Designing a minibinder against a bacterial GST N-terminal domain-containing protein

A proline within a Cys-Pro-Tyr-Cys motif, where a loop turns into a helix, is the landmark of this site. The target is a bacterial GST N-terminal domain-containing protein, possibly just one domain of it, and the binder is a helical minibinder of 89 residues. All structures here are predictions, and the effect of each change is inferred from how a model rates the interface, with nothing measured.

Target sequence: MPYLEDHVLYYKKACPYCQKVMRFMEANKINLDLRDTLQPGNQNDLVHIGGKKQVPCLVIGSKPLYESDDIITYLTEKVR

Starting binder sequence: SLSVEERFEAFMREIRRIAERHPRIRRHARDYEEFLRELFREEVEEMRRSGSGSESAALELLGEIIESFADMLERHGLDGERFRRRLFQ

Backbone model:
């Protein structure tokens, strides 16, 4: 499966909805940048881009997409 | 002092108590409880296999779990800081 350029998933390990997205990505061999928001630089970047610290958040270019179900729907369409 | 396992169970009891008082987050709390029990079990077992120092790593994981749930509470207008205080003593 191809690497999705300009896609970054902001996540936390101890978040069930982040794991839901990441398990979906693994099952469908979707590759993109993963950034752990426990690192302060990543959290600051997420707040700057999305306006809030909520995870999971898929950033597409400069556009944030929140909510695990919406992210999965988007990724499903992307890898058709 | 409480063991890591005892601290985890105290956290699970608090999640359940909060869910009982706040129906709008009940589904989220259930998702967290199911996920966190599995995550904690897996990480503690792996830490035990890898040797000494595993209790420190388990305590760090517990801190991450507490912060993650507190953030969810705050997204729903609930007092995450009160939750943190109860679990740090």
């Amino acid at each position: 499966m191809p690497y999705l350029e300009d896609h970054v998933l902001y996540y936390k390990k101890a978040c069930p909805y982040c794991q839901k997205v990441m398990r979906f990505m693994e099952a469908n061999k979707i590759n993109l940048d993963l950034r752990d928001t426990l690192q302060p630089g990543n959290q600051n970047d997420l707040v700057h881009i999305g306006g809030k610290k909520q995870v999971p958040c898929l950033v597409i270019g400069s556009k944030p997409l929140y909510e695990s179900d919406d992210i999965i729907t988007y990724l499903t369409e992307k890898v058709r | 002092s409480l063991s890591v396992e005892e601290r985890f169970e105290a956290f699970m009891r608090e999640i359940r108590r909060i869910a009982e008082r706040h129906p709008r987050i009940r589904r989220h709390a259930r998702d967290y409880e199911e996920f966190l029990r599995e995550l904690f079990r897996e990480e503690v077992e792996e830490m035990r296999r890898s040797g000494s120092g595993s209790e420190s790593a388990a305590l760090e994981l517990l801190g991450e779990i507490i912060e993650s749930f507190a953030d969810m509470l705050e997204r729903h207008g609930l007092d995450g800081e009160r939750f943190r205080r109860r679990l740090f003593q």

In the starting model, binder helix 2 lies across the motif. Its H28 and D31 hydrogen bond to target Y17, Y32 rests against target P16, and F35 covers target A14, C15, P16 and Q19. From helix 3, binder S68 hydrogen bonds to the backbone of target A14. Each candidate is made from the best design so far, called the working design, and compared with it. All changes are in the binder.

F35H, in helix 2, is predicted to improve binding. Histidine keeps the phenylalanine's packing against target A14, C15, P16 and Q19 and adds a hydrogen bond to the backbone of target K13. Binder L36 also comes to touch target A14, and binder L39 meets target K13. A flat ring with polar nitrogens probably suits a surface that offers both packing and exposed backbone. H35 enters the working design.

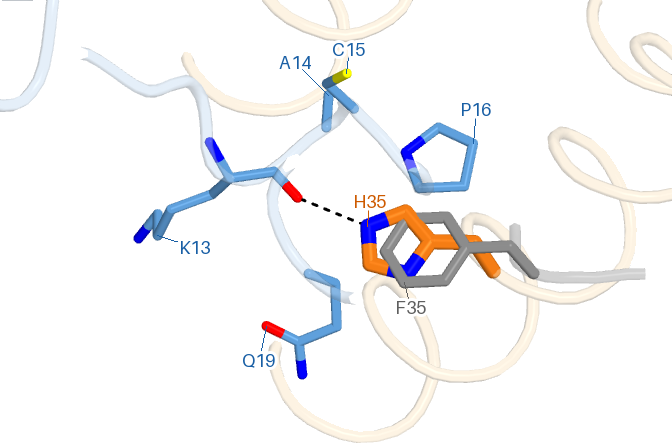
F35H is shown with the old side chain in gray, the new one in orange, and target K13, A14, C15, P16 and Q19 in blue. In every panel, a dashed line is a polar contact in that particular model; the discussion ignores those that don't recur across predictions.

The I25V candidate scores below the working design. Position 25 lies in a binder loop, and neither residue holds a lasting contact with the target, so the contacts do not explain the result. The smaller valine may support the loop less well. I25 stays.

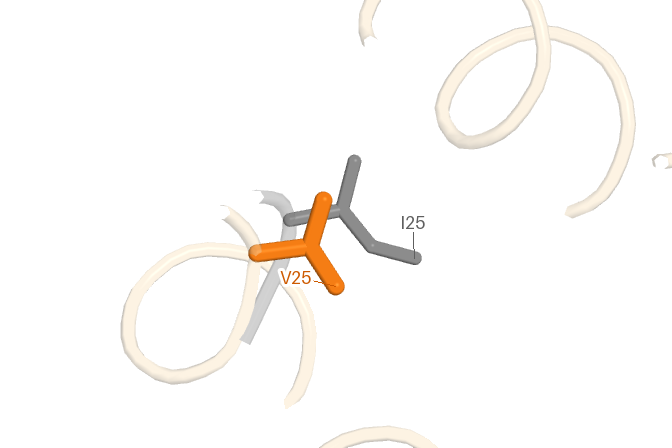
I25V is shown with no target residue near enough to draw.

With Y32F, in helix 2, the modelled interaction gets much weaker. The tyrosine lies against target P16, whereas the phenylalanine variant cannot be placed on the target with confidence. Only a hydroxyl has been removed, which suggests that this group matters, although no hydrogen bond from it to the target is seen. The change is dropped.

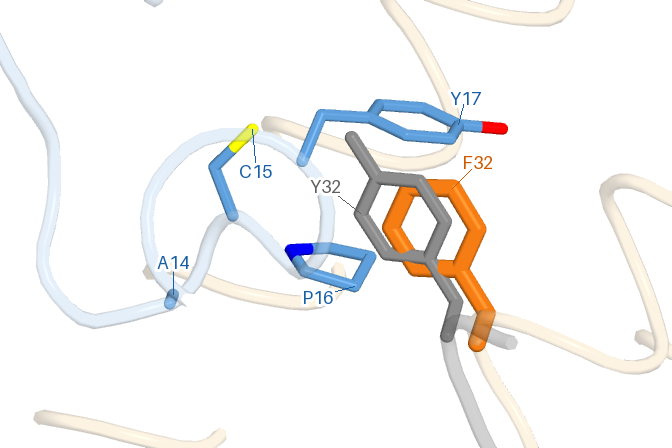
Y32F appears beside target A14, C15, P16 and Y17.

L39E, further along helix 2, scores far below the working design. Leucine sits against target K13 and A14, and with glutamate the model finds no dependable arrangement of the complex. An acid beside a lysine can look attractive, but this position probably needs nonpolar contact with the lysine's carbon chain and the alanine's methyl group. L39 is kept.

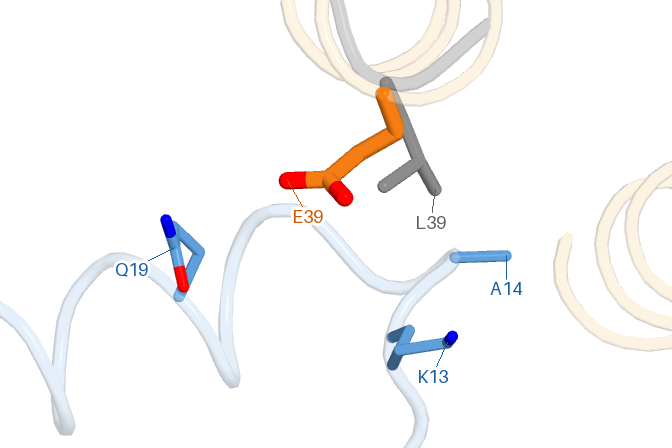
L39E is overlaid on the working design's pose, with target K13, A14 and Q19.

Predicted affinity is much lower for H28Y. The histidine, early in helix 2, hydrogen bonds to target Y17, while the variant's placement is too uncertain for its contacts to be read. Tyrosine is longer and carries its polar group further out, so it may not fit the same space. The working design retains H28.

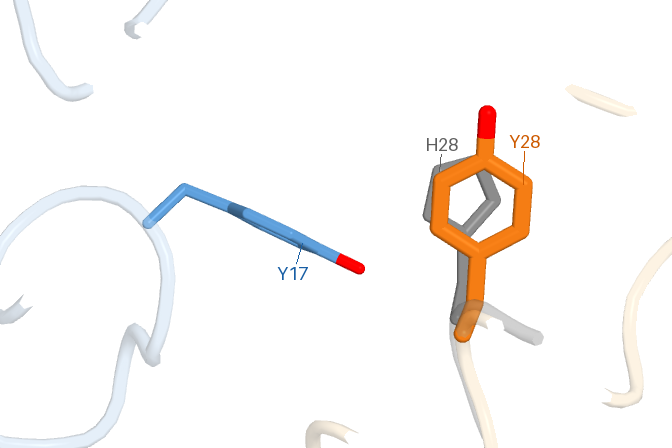
H28Y is drawn next to target Y17.

D31N, also in helix 2, scores about level with the working design. Asparagine keeps the aspartate's hydrogen bond and packing with target Y17 and also touches target P16. The two side chains are nearly the same shape, which suggests that the negative charge is dispensable here. With no clear gain, D31 remains.

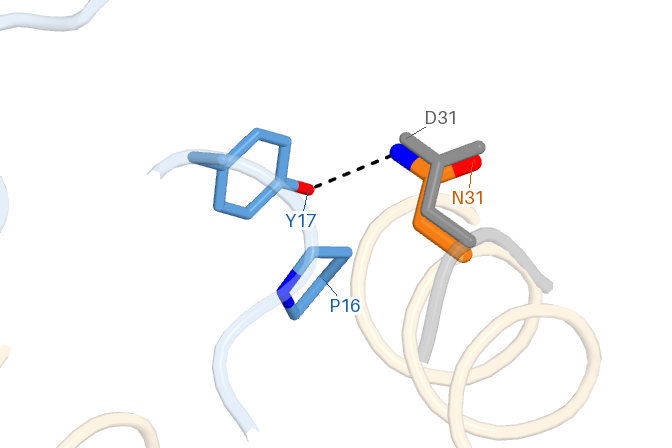
D31N is shown with target P16 and Y17.

The Y32V candidate is predicted to bind far more weakly. The ring that lay against target P16 is gone, and no reliable binding position emerges. Aromatic faces pack well against proline, and a short, branched valine probably cannot supply that surface. Valine is also a poor helix former. It is not adopted.

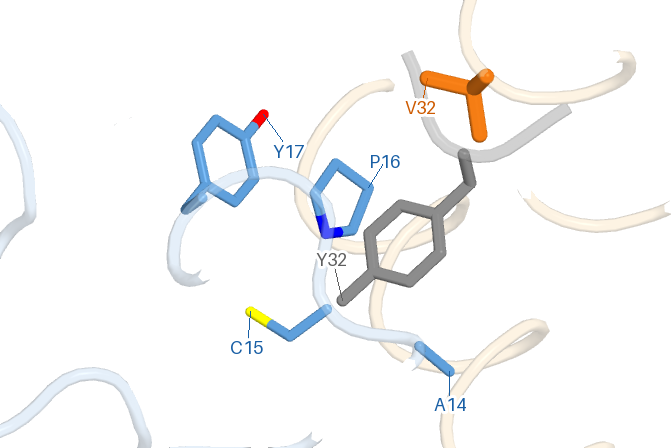
Y32V is shown among target A14, C15, P16 and Y17.

D31Y is predicted to impair binding severely. Aspartate lies against target Y17 and hydrogen bonds to it, but the tyrosine variant has no trustworthy placement. Since asparagine is tolerated, the bulk of the ring is a likelier cause than the loss of charge. The candidate is set aside.

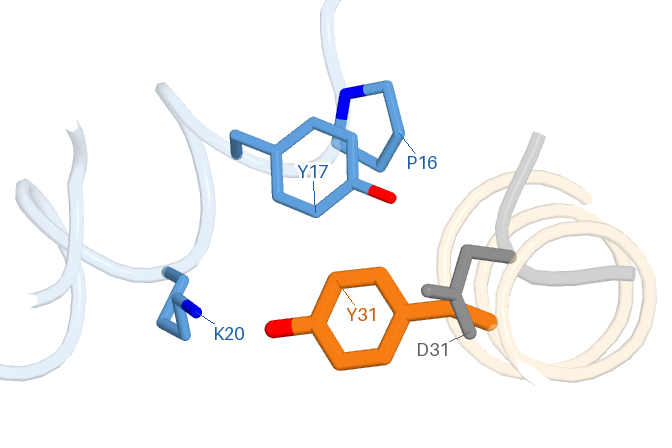
D31Y appears with target P16, Y17 and K20.

F11M, in helix 1, scores above the working design. Neither side chain is in steady contact with the target, and the only difference seen at the interface is that binder L39 stops touching target A14, which does not account for the gain. A flexible methionine might let the binder's helices settle differently. M11 is carried forward with H35.

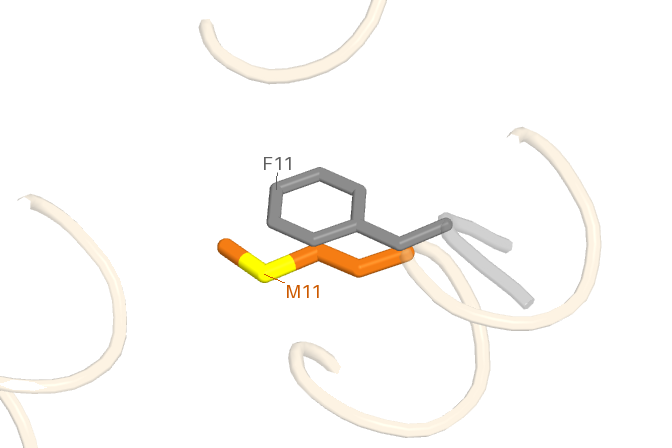
F11M is shown without target residues, as none lies close by.

Y32F, now made in the design carrying M11, lowers predicted affinity. This time phenylalanine rests against target P16 as tyrosine does, but binder D71 loses its packing against target K53. The penalty is smaller than before, yet both backgrounds favor the hydroxyl, perhaps through an indirect effect on how the binder sits. Y32 is retained.

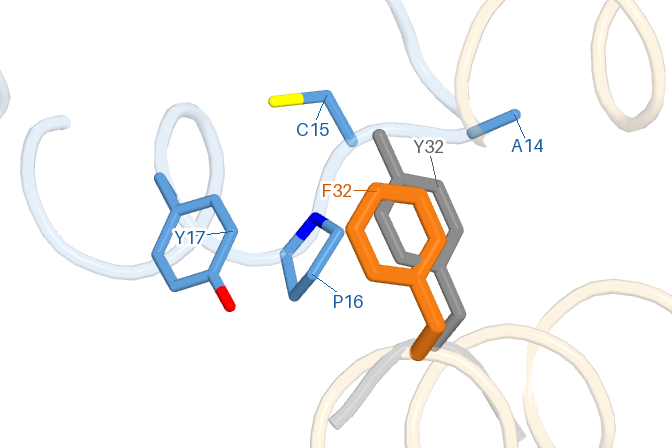
Y32F in the M11 background is drawn with target A14, C15, P16 and Y17.

E55R leaves the modelled interaction essentially unchanged. This helix 3 position has no persistent contact with the target as either glutamate or arginine, which is probably why even a reversal of charge makes little difference. The working design keeps E55.

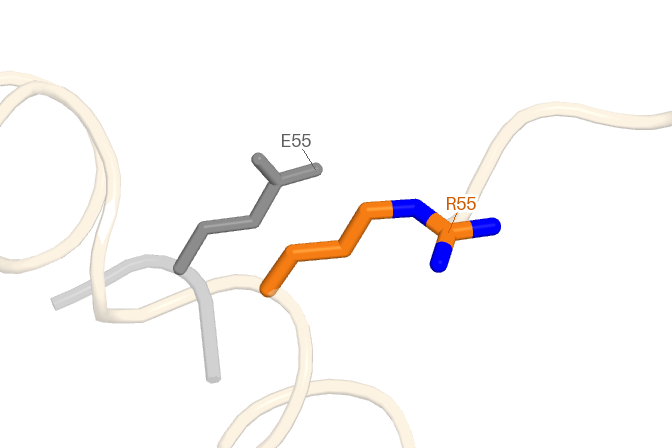
E55R is pictured with no target residue in drawing range.

S68L, in helix 3, is predicted to bind about as tightly as the working design. Serine touches target A14 and hydrogen bonds to its backbone. Leucine gives up that bond but lies against target K12, A14 and C15, and binder L39 regains its contact with target A14. The wider packing may offset the lost bond. S68 stays in place.

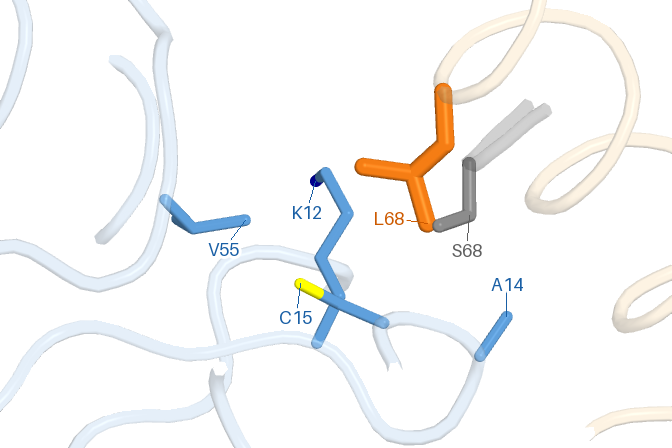
S68L is shown with target K12, A14, C15 and V55.

For Y32A, predicted affinity falls sharply. Alanine leaves only a methyl group where the ring met target P16, and the model cannot settle on a bound arrangement. Alanine favors helices, so poor helix formation is unlikely to be the common cause of the losses here. Taken with phenylalanine and valine, it points to a need for the whole tyrosine, which is kept.

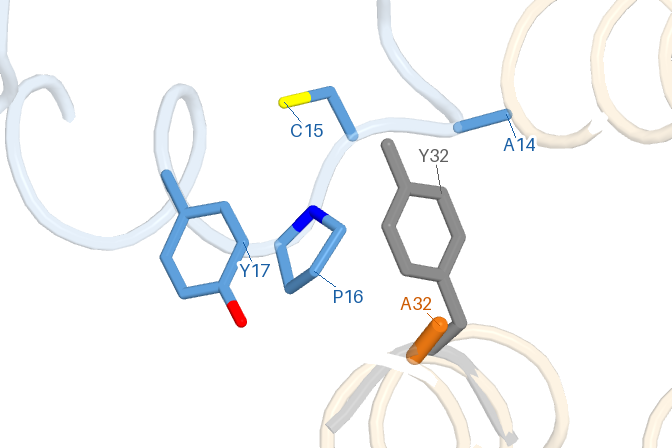
Y32A is superimposed on the working design's pose, beside target A14, C15, P16 and Y17.

The R75N candidate is predicted to bind more tightly. Both side chains touch target Q54 from helix 3, and the visible differences lie elsewhere. Binder E64 trades its hydrogen bonds to the backbone of target K13 and A14 for a salt bridge with K13, while binder H28 goes from hydrogen bonding with target Y17 to packing against it. Removing a positive charge near a lysine-rich surface may be what helps. N75 joins H35 and M11 in the working design.

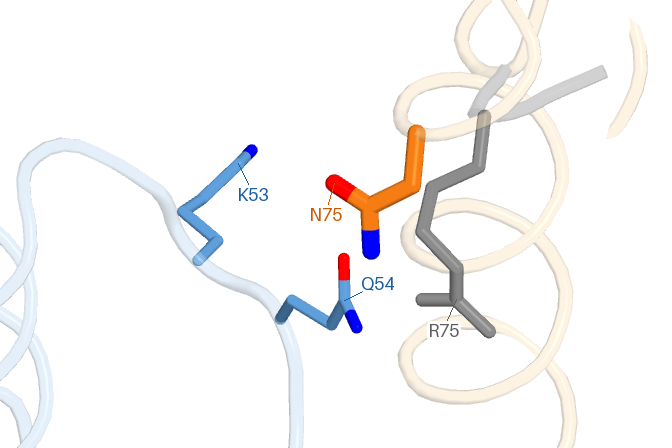
R75N appears next to target K53 and Q54.

D71P, in helix 3, weakens the modelled interaction. Aspartate forms salt bridges with target K12 and K53, whereas proline only grazes K12. The salt bridges from binder E64 to target K13 and from binder E74 to target K53 also go, as does the contact of binder N75 with target Q54. Hydrogen bonds gained by binder H28, S68 and the E67 backbone do not make up the difference. Lost charge and a helix distorted by proline could both contribute, and this candidate cannot separate them. D71 remains.

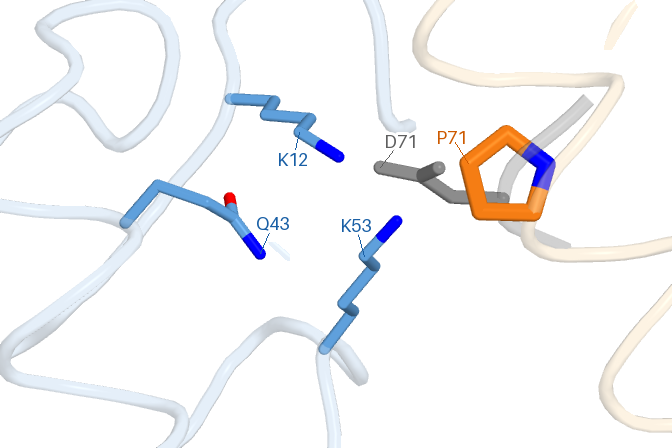
D71P is drawn with target K12, Q43 and K53.

H28L scores below the working design. Histidine at this stage simply lies against target Y17, and leucine does the same, so the contacts give no clear reason. Since tyrosine also scores lower here, the position may prefer a compact, polar ring. Leucine is not carried forward.

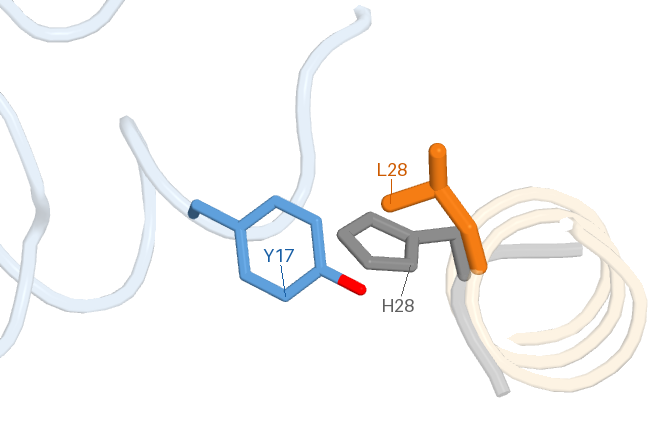
H28L is shown beside target Y17.

D31L is predicted to impair binding. Leucine preserves the aspartate's packing against target P16 and Y17 but cannot hydrogen bond to Y17, which bonds to binder H28 instead. With asparagine neutral and tyrosine strongly disfavored, the simplest reading is that position 31 needs a small side chain able to make this bond. The aspartate stays.

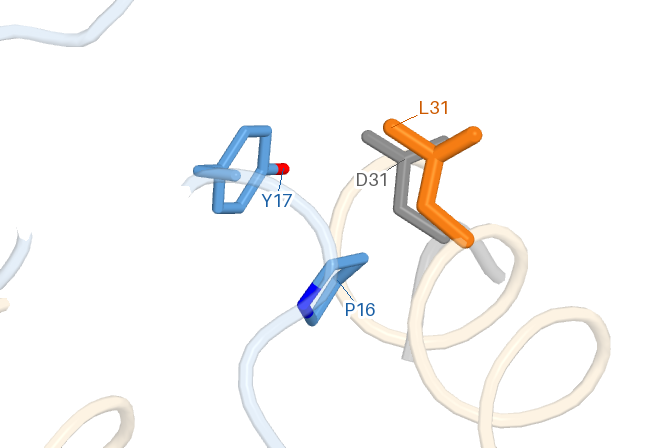
D31L appears with target P16 and Y17.

The best design overall carries F11M/F35H/R75N. It scores far above the starting design, and its interface is predicted with confidence.

Final binder sequence: SLSVEERFEAMMREIRRIAERHPRIRRHARDYEEHLRELFREEVEEMRRSGSGSESAALELLGEIIESFADMLENHGLDGERFRRRLFQ

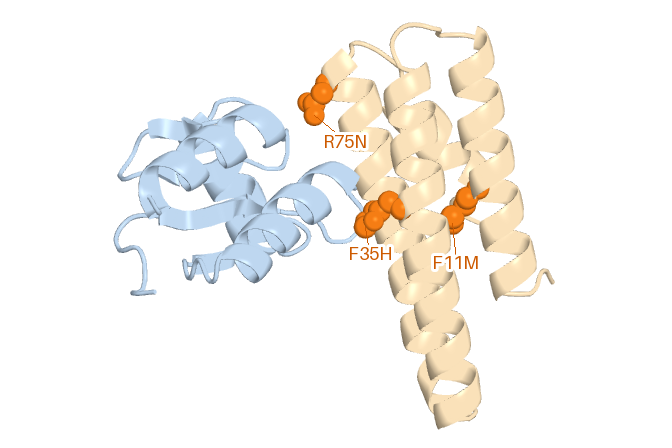
The whole final complex shows the target in pale blue and the binder in pale orange, with the side chains changed by F11M/F35H/R75N as orange spheres.

The predictions favor a binder whose helix 2 fits closely around target P16 and its neighbors. Position 35 does better with histidine than phenylalanine, packing over target A14, C15 and P16 and, in the final model, hydrogen bonding to target Q19 and the K13 backbone. Position 32 calls for a complete tyrosine against target C15 and P16. Beside target Y17, the preferred residues are histidine at 28 and a small hydrogen-bonding side chain, aspartate or asparagine, at 31. Binder L36 and L39 supply nonpolar contact with target A14 and K13, and position 68 accepts serine or leucine. Away from the interface, methionine at 11 and isoleucine at 25 are favored for reasons the contacts do not reveal.

Around this center, the favored model sets acidic binder residues against basic target ones: E38 with R23, E64 with K13, D71 with K12 and K53, and E74 with K53. Of these acids only D71 is tested, and only by proline. Neutral asparagine is preferred to arginine at 75, while binder R84 remains close to the like charge of target K53, with an untested effect. The predictions argue against trimming Y32, putting tyrosine or leucine at 28 or 31, placing an acid at 39, or introducing proline at 71.